Student: The target is Immunity protein 35 of polymorphic toxin system: MSWSWEYIPSEEYVTSGAPADFLKAVEEKAGELVRAAEALFLDGTTYEGSGEPMQYIDVAGGFFAYYVVPRLELVFICQVTPPLGR

The starting nanobody is: EVQLLESGGGEVQPGGSLRLSCAASGFTTDNYYESWYRQAPGKQREWVSTIIIGTIILYAESVKGRFTISRDNAKNTLYLQMSSLRAEDTAVYYCATRITWYIGGINHYRDYWGQGTLVTVKP

Predicted complex (target, then binder):
Amino acid sequence: MSWSWEYIPSEEYVTSGAPADFLKAVEEKAGELVRAAEALFLDGTTYEGSGEPMQYIDVAGGFFAYYVVPRLELVFICQVTPPLGR
Amino acid sequence: EVQLLESGGGEVQPGGSLRLSCAASGFTTDNYYESWYRQAPGKQREWVSTIIIGTIILYAESVKGRFTISRDNAKNTLYLQMSSLRAEDTAVYYCATRITWYIGGINHYRDYWGQGTLVTVKP
């Protein structure tokens, strides 16, 4: 089993204009989410649900939105919101 | 080998509607997600919408409320229903599929693209 994370639709689309320090924190937290998802969902390819809902998590004074998709063994980051606005 | 073929493009008046189709074949796994992109003349390719495993749906802000992505699993066909069309929606529309797999402790992916279908919204 090898869970990972990625930006969707792309890194450029999601992270445009965000400070590098903030993105580093986002990516470190994404790694933590991947490890947590791997532990929770065992072999995600056998997942029978329709999917996990969009979730938000605070990081470095901002937040990001993500989906955990066990059947693909991926965490998708679809929006980042740095502190002090965009 | 995955093959994607778009259809349904054409000319339409502002405010009009079109439905694009993307017929897919050659999938060997269920581990994929599907997108629509578009490219206007002289501009970079722009993401429009993504559907992940038939249930998680994302839209670019510029099309929310006007475009609807869906798929018909029996026909293995992806759709983009476009409504309230504007001149700025004029572009070649592409369907794309990303297939993922795991080998050697690493996740890999391959992207497949259709040839595109032209949508023209008259001024």

Tutor: All structures and outcomes here are a model's predictions, plausible but not confirmed by experiment.

Student: Numbering each chain sequentially, binder Arg98 in CDR3 forms a salt bridge with target Glu6. What does Arg98Ser do?

Tutor: Predicted binding is about as likely, so the baseline stays. Ser98 makes no lasting contact, suggesting that the bridge is dispensable.

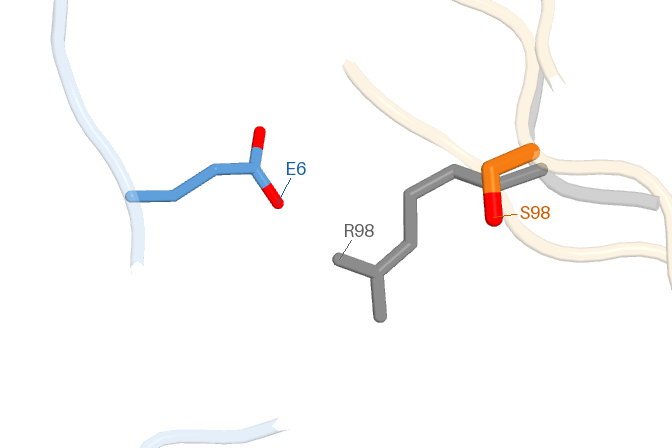
Arg98Ser is shown near target Glu6, with the old side chain gray, the new one orange and the target blue. Dashes in these pictures mark polar contacts in a single prediction; some don't hold up in repeat predictions, and the text doesn't count them.

Student: Binder Asn31 in CDR1 rests on target Leu72, and Ile56 in CDR2 on target Tyr67. What about Asn31Ser+Ile56Leu?

Tutor: This mutant is less likely to bind, by the model, and is dropped. It has no reliable placement on the target, so contacts cannot explain the loss.

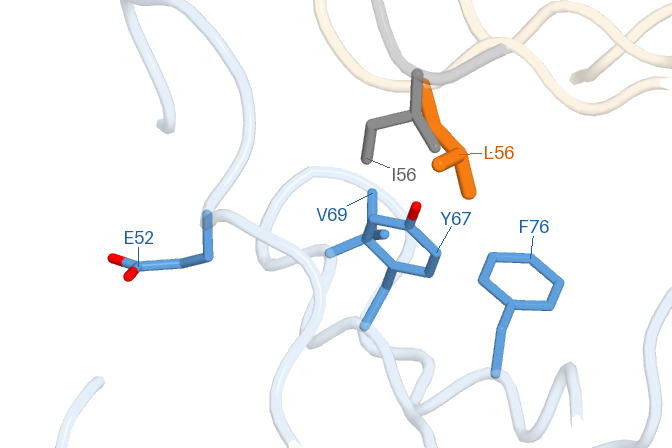
Ile56Leu is shown with target Tyr67, Val69 and Phe76.

Student: And Asn31Trp alone, at that contact with target Leu72?

Tutor: The model again finds binding less likely, with no clear pose. The bulky indole may not fit there.

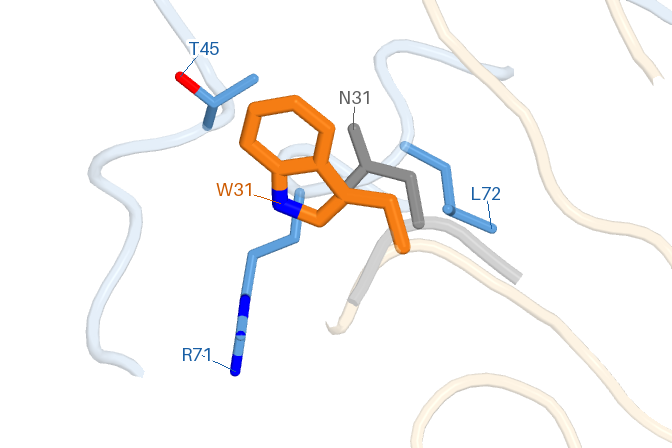
Asn31Trp is shown with target Thr45, Arg71 and Leu72.

Student: Ile52 in CDR2 sits against target Ile8, Val69 and Phe76, while Gly105 in CDR3 grazes target Ser2. How does Ile52Met+Gly105Ala fare?

Tutor: It is far less likely to bind, by the model, and its position is uncertain. That hydrophobic patch may prefer branched isoleucine to flexible methionine, though either mutation could be responsible.

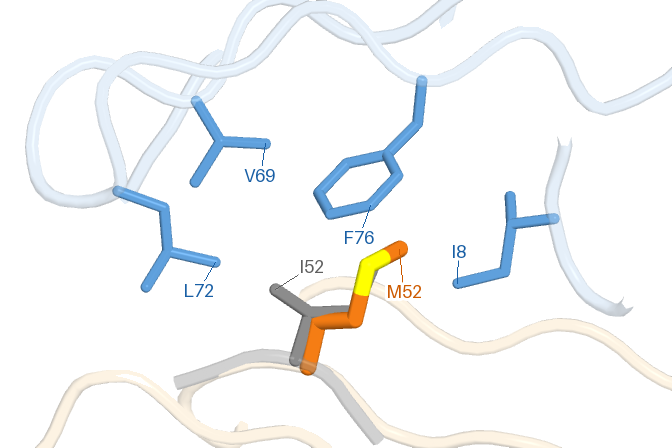
Ile52Met is shown with target Ile8, Val69 and Phe76.

Student: In CDR1, Tyr32 brushes target Leu72, and Tyr33 hydrogen-bonds to target Glu6 while touching Ile8 and Phe76. What of Tyr32Phe+Tyr33Phe?

Tutor: Binding is predicted to be less likely, so the start remains the baseline. No dependable pose emerges, but losing the hydroxyl that bonds to target Glu6 is a plausible cause.

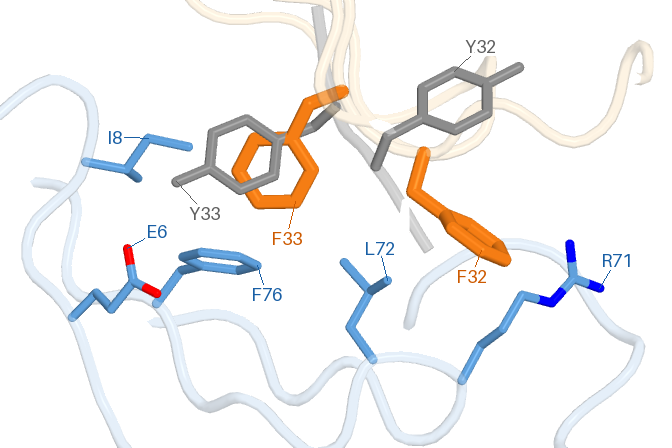
Tyr32Phe+Tyr33Phe is shown with target Glu6, Ile8, Leu72 and Phe76.

Student: In CDR2, Ile53 meets target Leu72 and Leu58 meets target Ile8. What happens with Ile53Leu+Leu58Ser?

Tutor: The model rates it less likely to bind and cannot place it reliably. Small, polar serine may leave target Ile8 uncovered, but its effect isn't isolated.

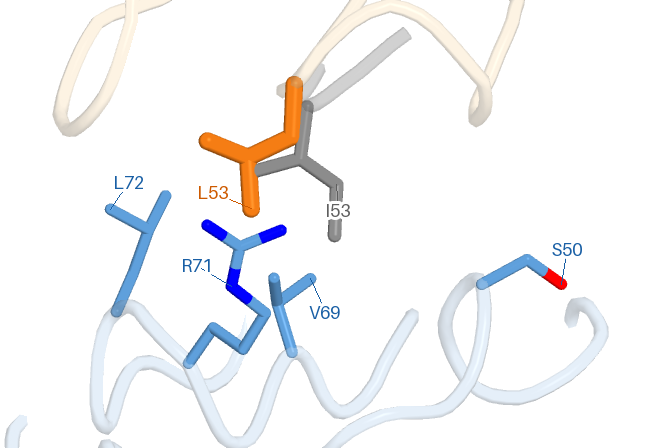
Ile53Leu is shown with target Val69, Arg71 and Leu72.

Student: In CDR3, Tyr102 lies against target Met1 and Ser2, and Asn107 hydrogen-bonds to target Ser4 and the Ser2 backbone. What about Tyr102Ile+Asn107Lys?

Tutor: It is more likely to bind, by the model, and becomes the baseline. Both new side chains touch target Ser2 and Glu73. Lys107 keeps asparagine's hydrogen bonds and adds others to the backbone of target Leu72 and Glu73. Lysine's reach may help, though the mutations come together.

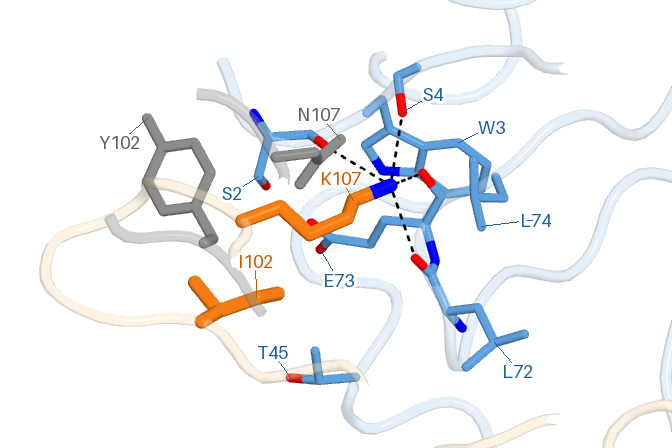
Tyr102Ile+Asn107Lys is shown with target Ser2, Ser4, Leu72 and Glu73.

Student: Binder Ile56 leans on target Tyr67, and binder Gly105 skims target Met1 and Ser2. What does Ile56Phe+Gly105Leu do?

Tutor: The predicted chance of binding hardly moves, so neither is kept. Phe56 touches target Tyr67 and Val69, and Leu105 target Met1. Binder Asp30 gains a salt bridge to target Arg71 and binder Ile52 a contact with target Ile8, while binder Thr55 loses its hydrogen bond to the target's Ser50 backbone. Extra contacts need not improve a design.

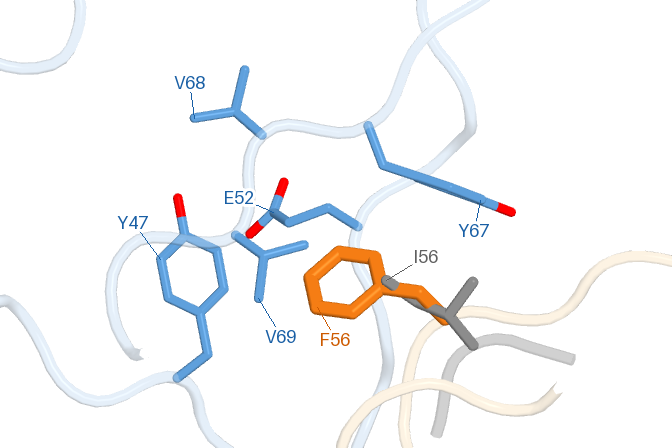
Ile56Phe is shown with target Tyr67 and Val69.

Student: And Tyr32Phe alone, where the binder just reaches target Leu72?

Tutor: Binding is about as likely, by the model, and the baseline stands. Phe32 keeps that faint contact, which points to Tyr33Phe as the problem in the earlier pair, although the baseline has since changed.

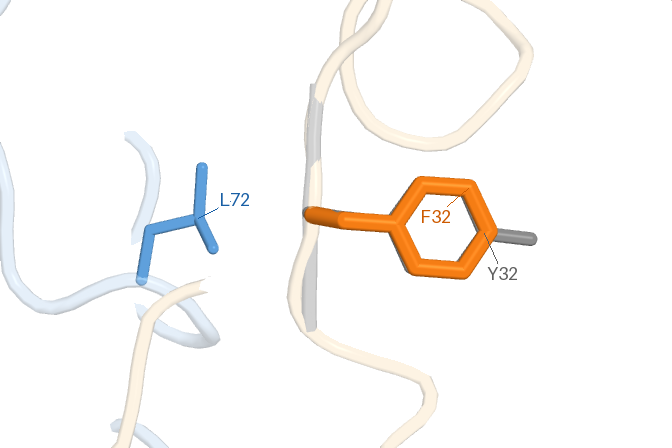
Tyr32Phe is shown with target Leu72.

Student: Binder Ile56 contacts target Tyr67, and binder Ile102 target Ser2 and Glu73. How about Ile56Gln+Ile102Leu?

Tutor: The model makes this mutant far less likely to bind and gives no trustworthy pose. Polar glutamine may suit the tyrosine ring poorly, but Leu102 could contribute.

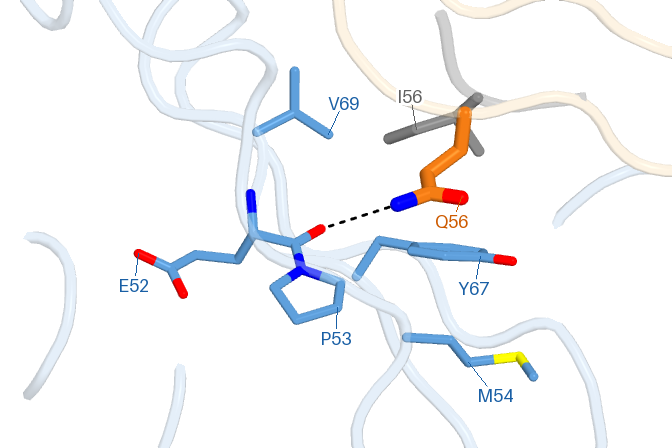
Ile56Gln is shown with target Met54, Tyr67 and Val69.

Student: Binder Leu58 touches target Ile8, and Ile106 in CDR3 grazes target Ser2. What of Leu58Tyr+Ile106Ser?

Tutor: Predicted binding is far less likely, and the placement is unresolved. Tyrosine might crowd the site, or serine might unsettle CDR3.

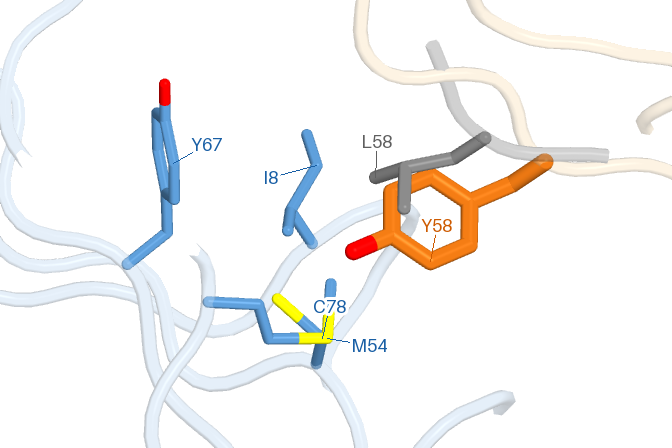
Leu58Tyr is shown with target Ile8, Tyr67 and Cys78.

Student: Binder Ile53 rests on target Leu72, and binder Ile102 on target Ser2 and Glu73. What does Ile53Glu+Ile102Arg do?

Tutor: By the model, it is more likely to bind, making it the new baseline. Glu53 lies against target Val69 and Arg71 and forms a salt bridge with the latter. Arg102 touches target Ser2 and bridges to Glu73. Binder Thr55 loses its bond to target Ser50, and binder Lys107 its packing against target Ser2 and Glu73. Pairing opposite charges probably outweighs those losses.

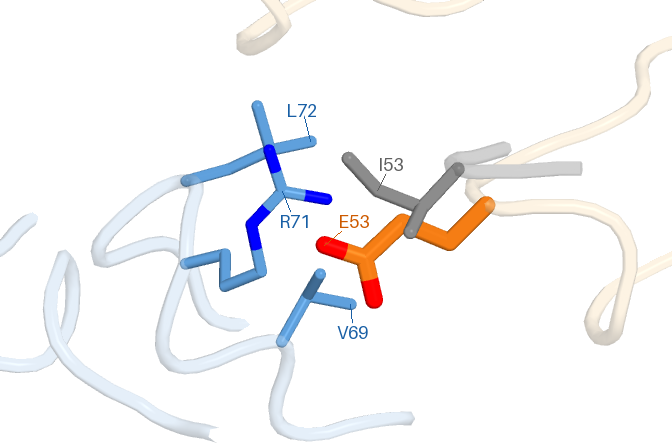
Ile53Glu is shown with target Val69, Arg71 and Leu72.

Student: What if Arg102Tyr replaces that arginine beside target Ser2 and Glu73?

Tutor: The model finds binding about equally likely, so Arg102 stays. Tyr102 still touches target Ser2 and hydrogen-bonds to Glu73, so a positive charge seems optional here.

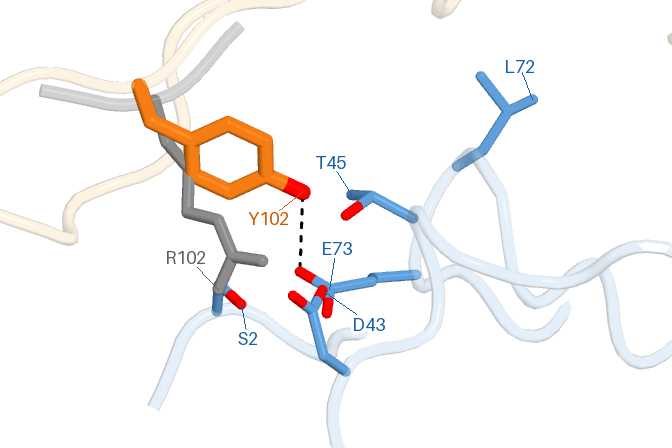
Arg102Tyr is shown with target Ser2 and Glu73.

Student: Binder Gly105 only brushes target Met1 and Ser2. What about Gly105Ser?

Tutor: The predicted likelihood of binding is essentially unchanged, and glycine stays. Ser105 touches target Met1 and makes backbone-to-backbone hydrogen bonds with Met1 and Ser2. Perhaps this end of the target is too mobile to reward them.

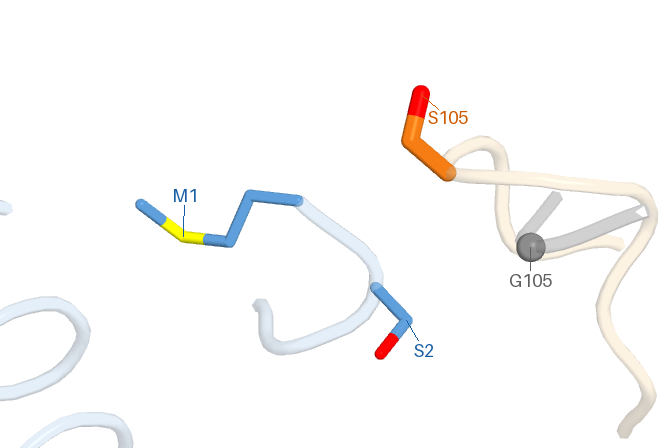
Gly105Ser is shown with target Met1 and Ser2.

Student: And Ile56Leu by itself, at the contact with target Tyr67?

Tutor: It is less likely to bind, by the model, so Ile56 stays. Leucine still meets target Tyr67, so the contacts don't explain the drop, though a subtle difference in shape might. This mutation may also have hurt Asn31Ser+Ile56Leu.

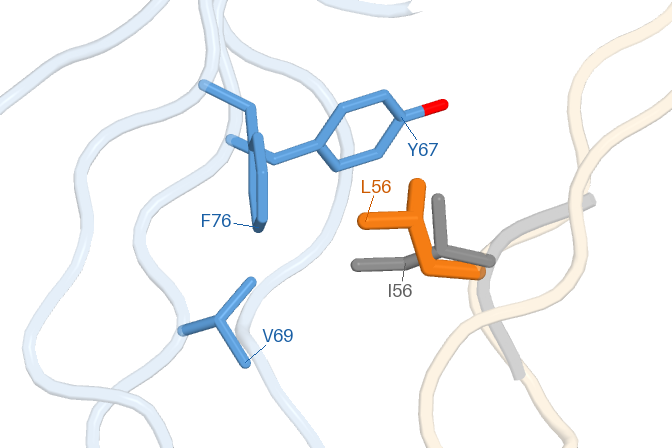
Ile56Leu is shown with target Tyr67, Val69 and Phe76.

Student: Thr100 in CDR3 makes only a glancing contact with target Leu72. What does Thr100Tyr do?

Tutor: Binding becomes more likely, by the model, and this mutant is now the baseline. Tyr100 hydrogen-bonds to target Glu6 and nestles against Glu6, Leu72 and Leu74. Binder Ile52 gains contact with target Ile8, while binder Tyr33 loses its bond to target Glu6. The ring probably covers hydrophobic surface beyond threonine's reach, while its hydroxyl takes over that bond.

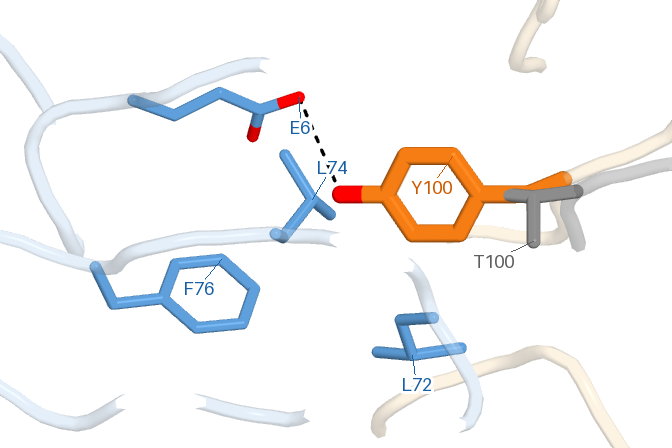
Thr100Tyr is shown with target Glu6, Leu72 and Leu74.

Student: Binder Glu53 touches target Val69 and pairs with target Arg71. What about Glu53Asp?

Tutor: It is predicted to be about as likely to bind, so Glu53 stays. The shorter Asp53 loses the packing but keeps the salt bridge, and binder Ile52 picks up target Val69. Charge seems to matter more than length.

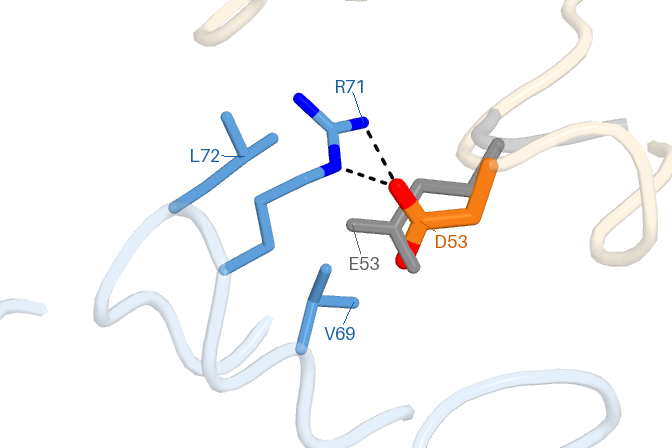
Glu53Asp is shown with target Val69, Arg71 and Leu72.

Student: Which design is best overall?

Tutor: The one carrying Ile53Glu+Thr100Tyr+Tyr102Arg+Asn107Lys. By the model, it is far more likely to bind than the start, and its interface is predicted with confidence: EVQLLESGGGEVQPGGSLRLSCAASGFTTDNYYESWYRQAPGKQREWVSTIIEGTIILYAESVKGRFTISRDNAKNTLYLQMSSLRAEDTAVYYCATRIYWRIGGIKHYRDYWGQGTLVTVKP

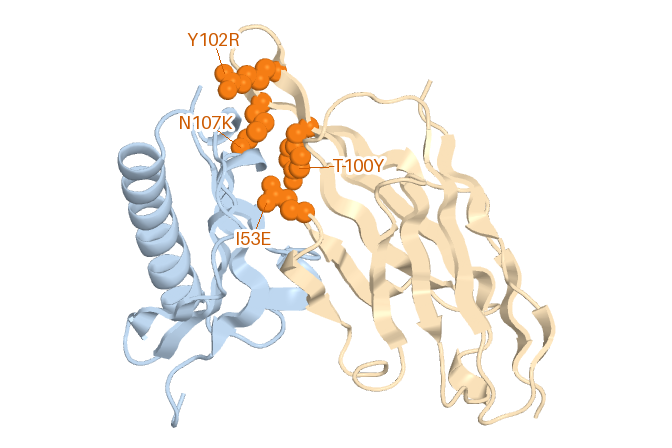
The final complex is shown with the target pale blue, the binder pale orange and side chains that differ from the start as orange spheres.

Student: So what does this target want from a binder?

Tutor: The predictions favor hydrophobic cover for the target's strands, with polar partners nearby. Binder Tyr33 and Ile52 cover target Ile8 and Phe76, binder Leu58 meets target Ile8 and Cys78, and binder Ile56 meets target Tyr67. Beside them, framework Trp47 rests on target Pro9 and Tyr13, and binder Asn31 on target Leu72.

The clearest single gain is tyrosine at binder position 100, serving target Glu6, Leu72 and Leu74 at once. On evidence from paired mutations, the predictions also favor an acid at 53 facing target Arg71, and lysine at 107 reaching target Ser4 and the backbone of Leu72 and Glu73. Either arginine or tyrosine at 102 suits target Glu73, and binder positions 32, 98 and 105 tolerate some change.

In the binder, they argue against tryptophan at 31 and leucine at 56. Less certainly, since these come only in pairs, they discourage methionine at 52, glutamine at 56, serine or tyrosine at 58, and removing the Tyr33 hydroxyl while it bonds to target Glu6.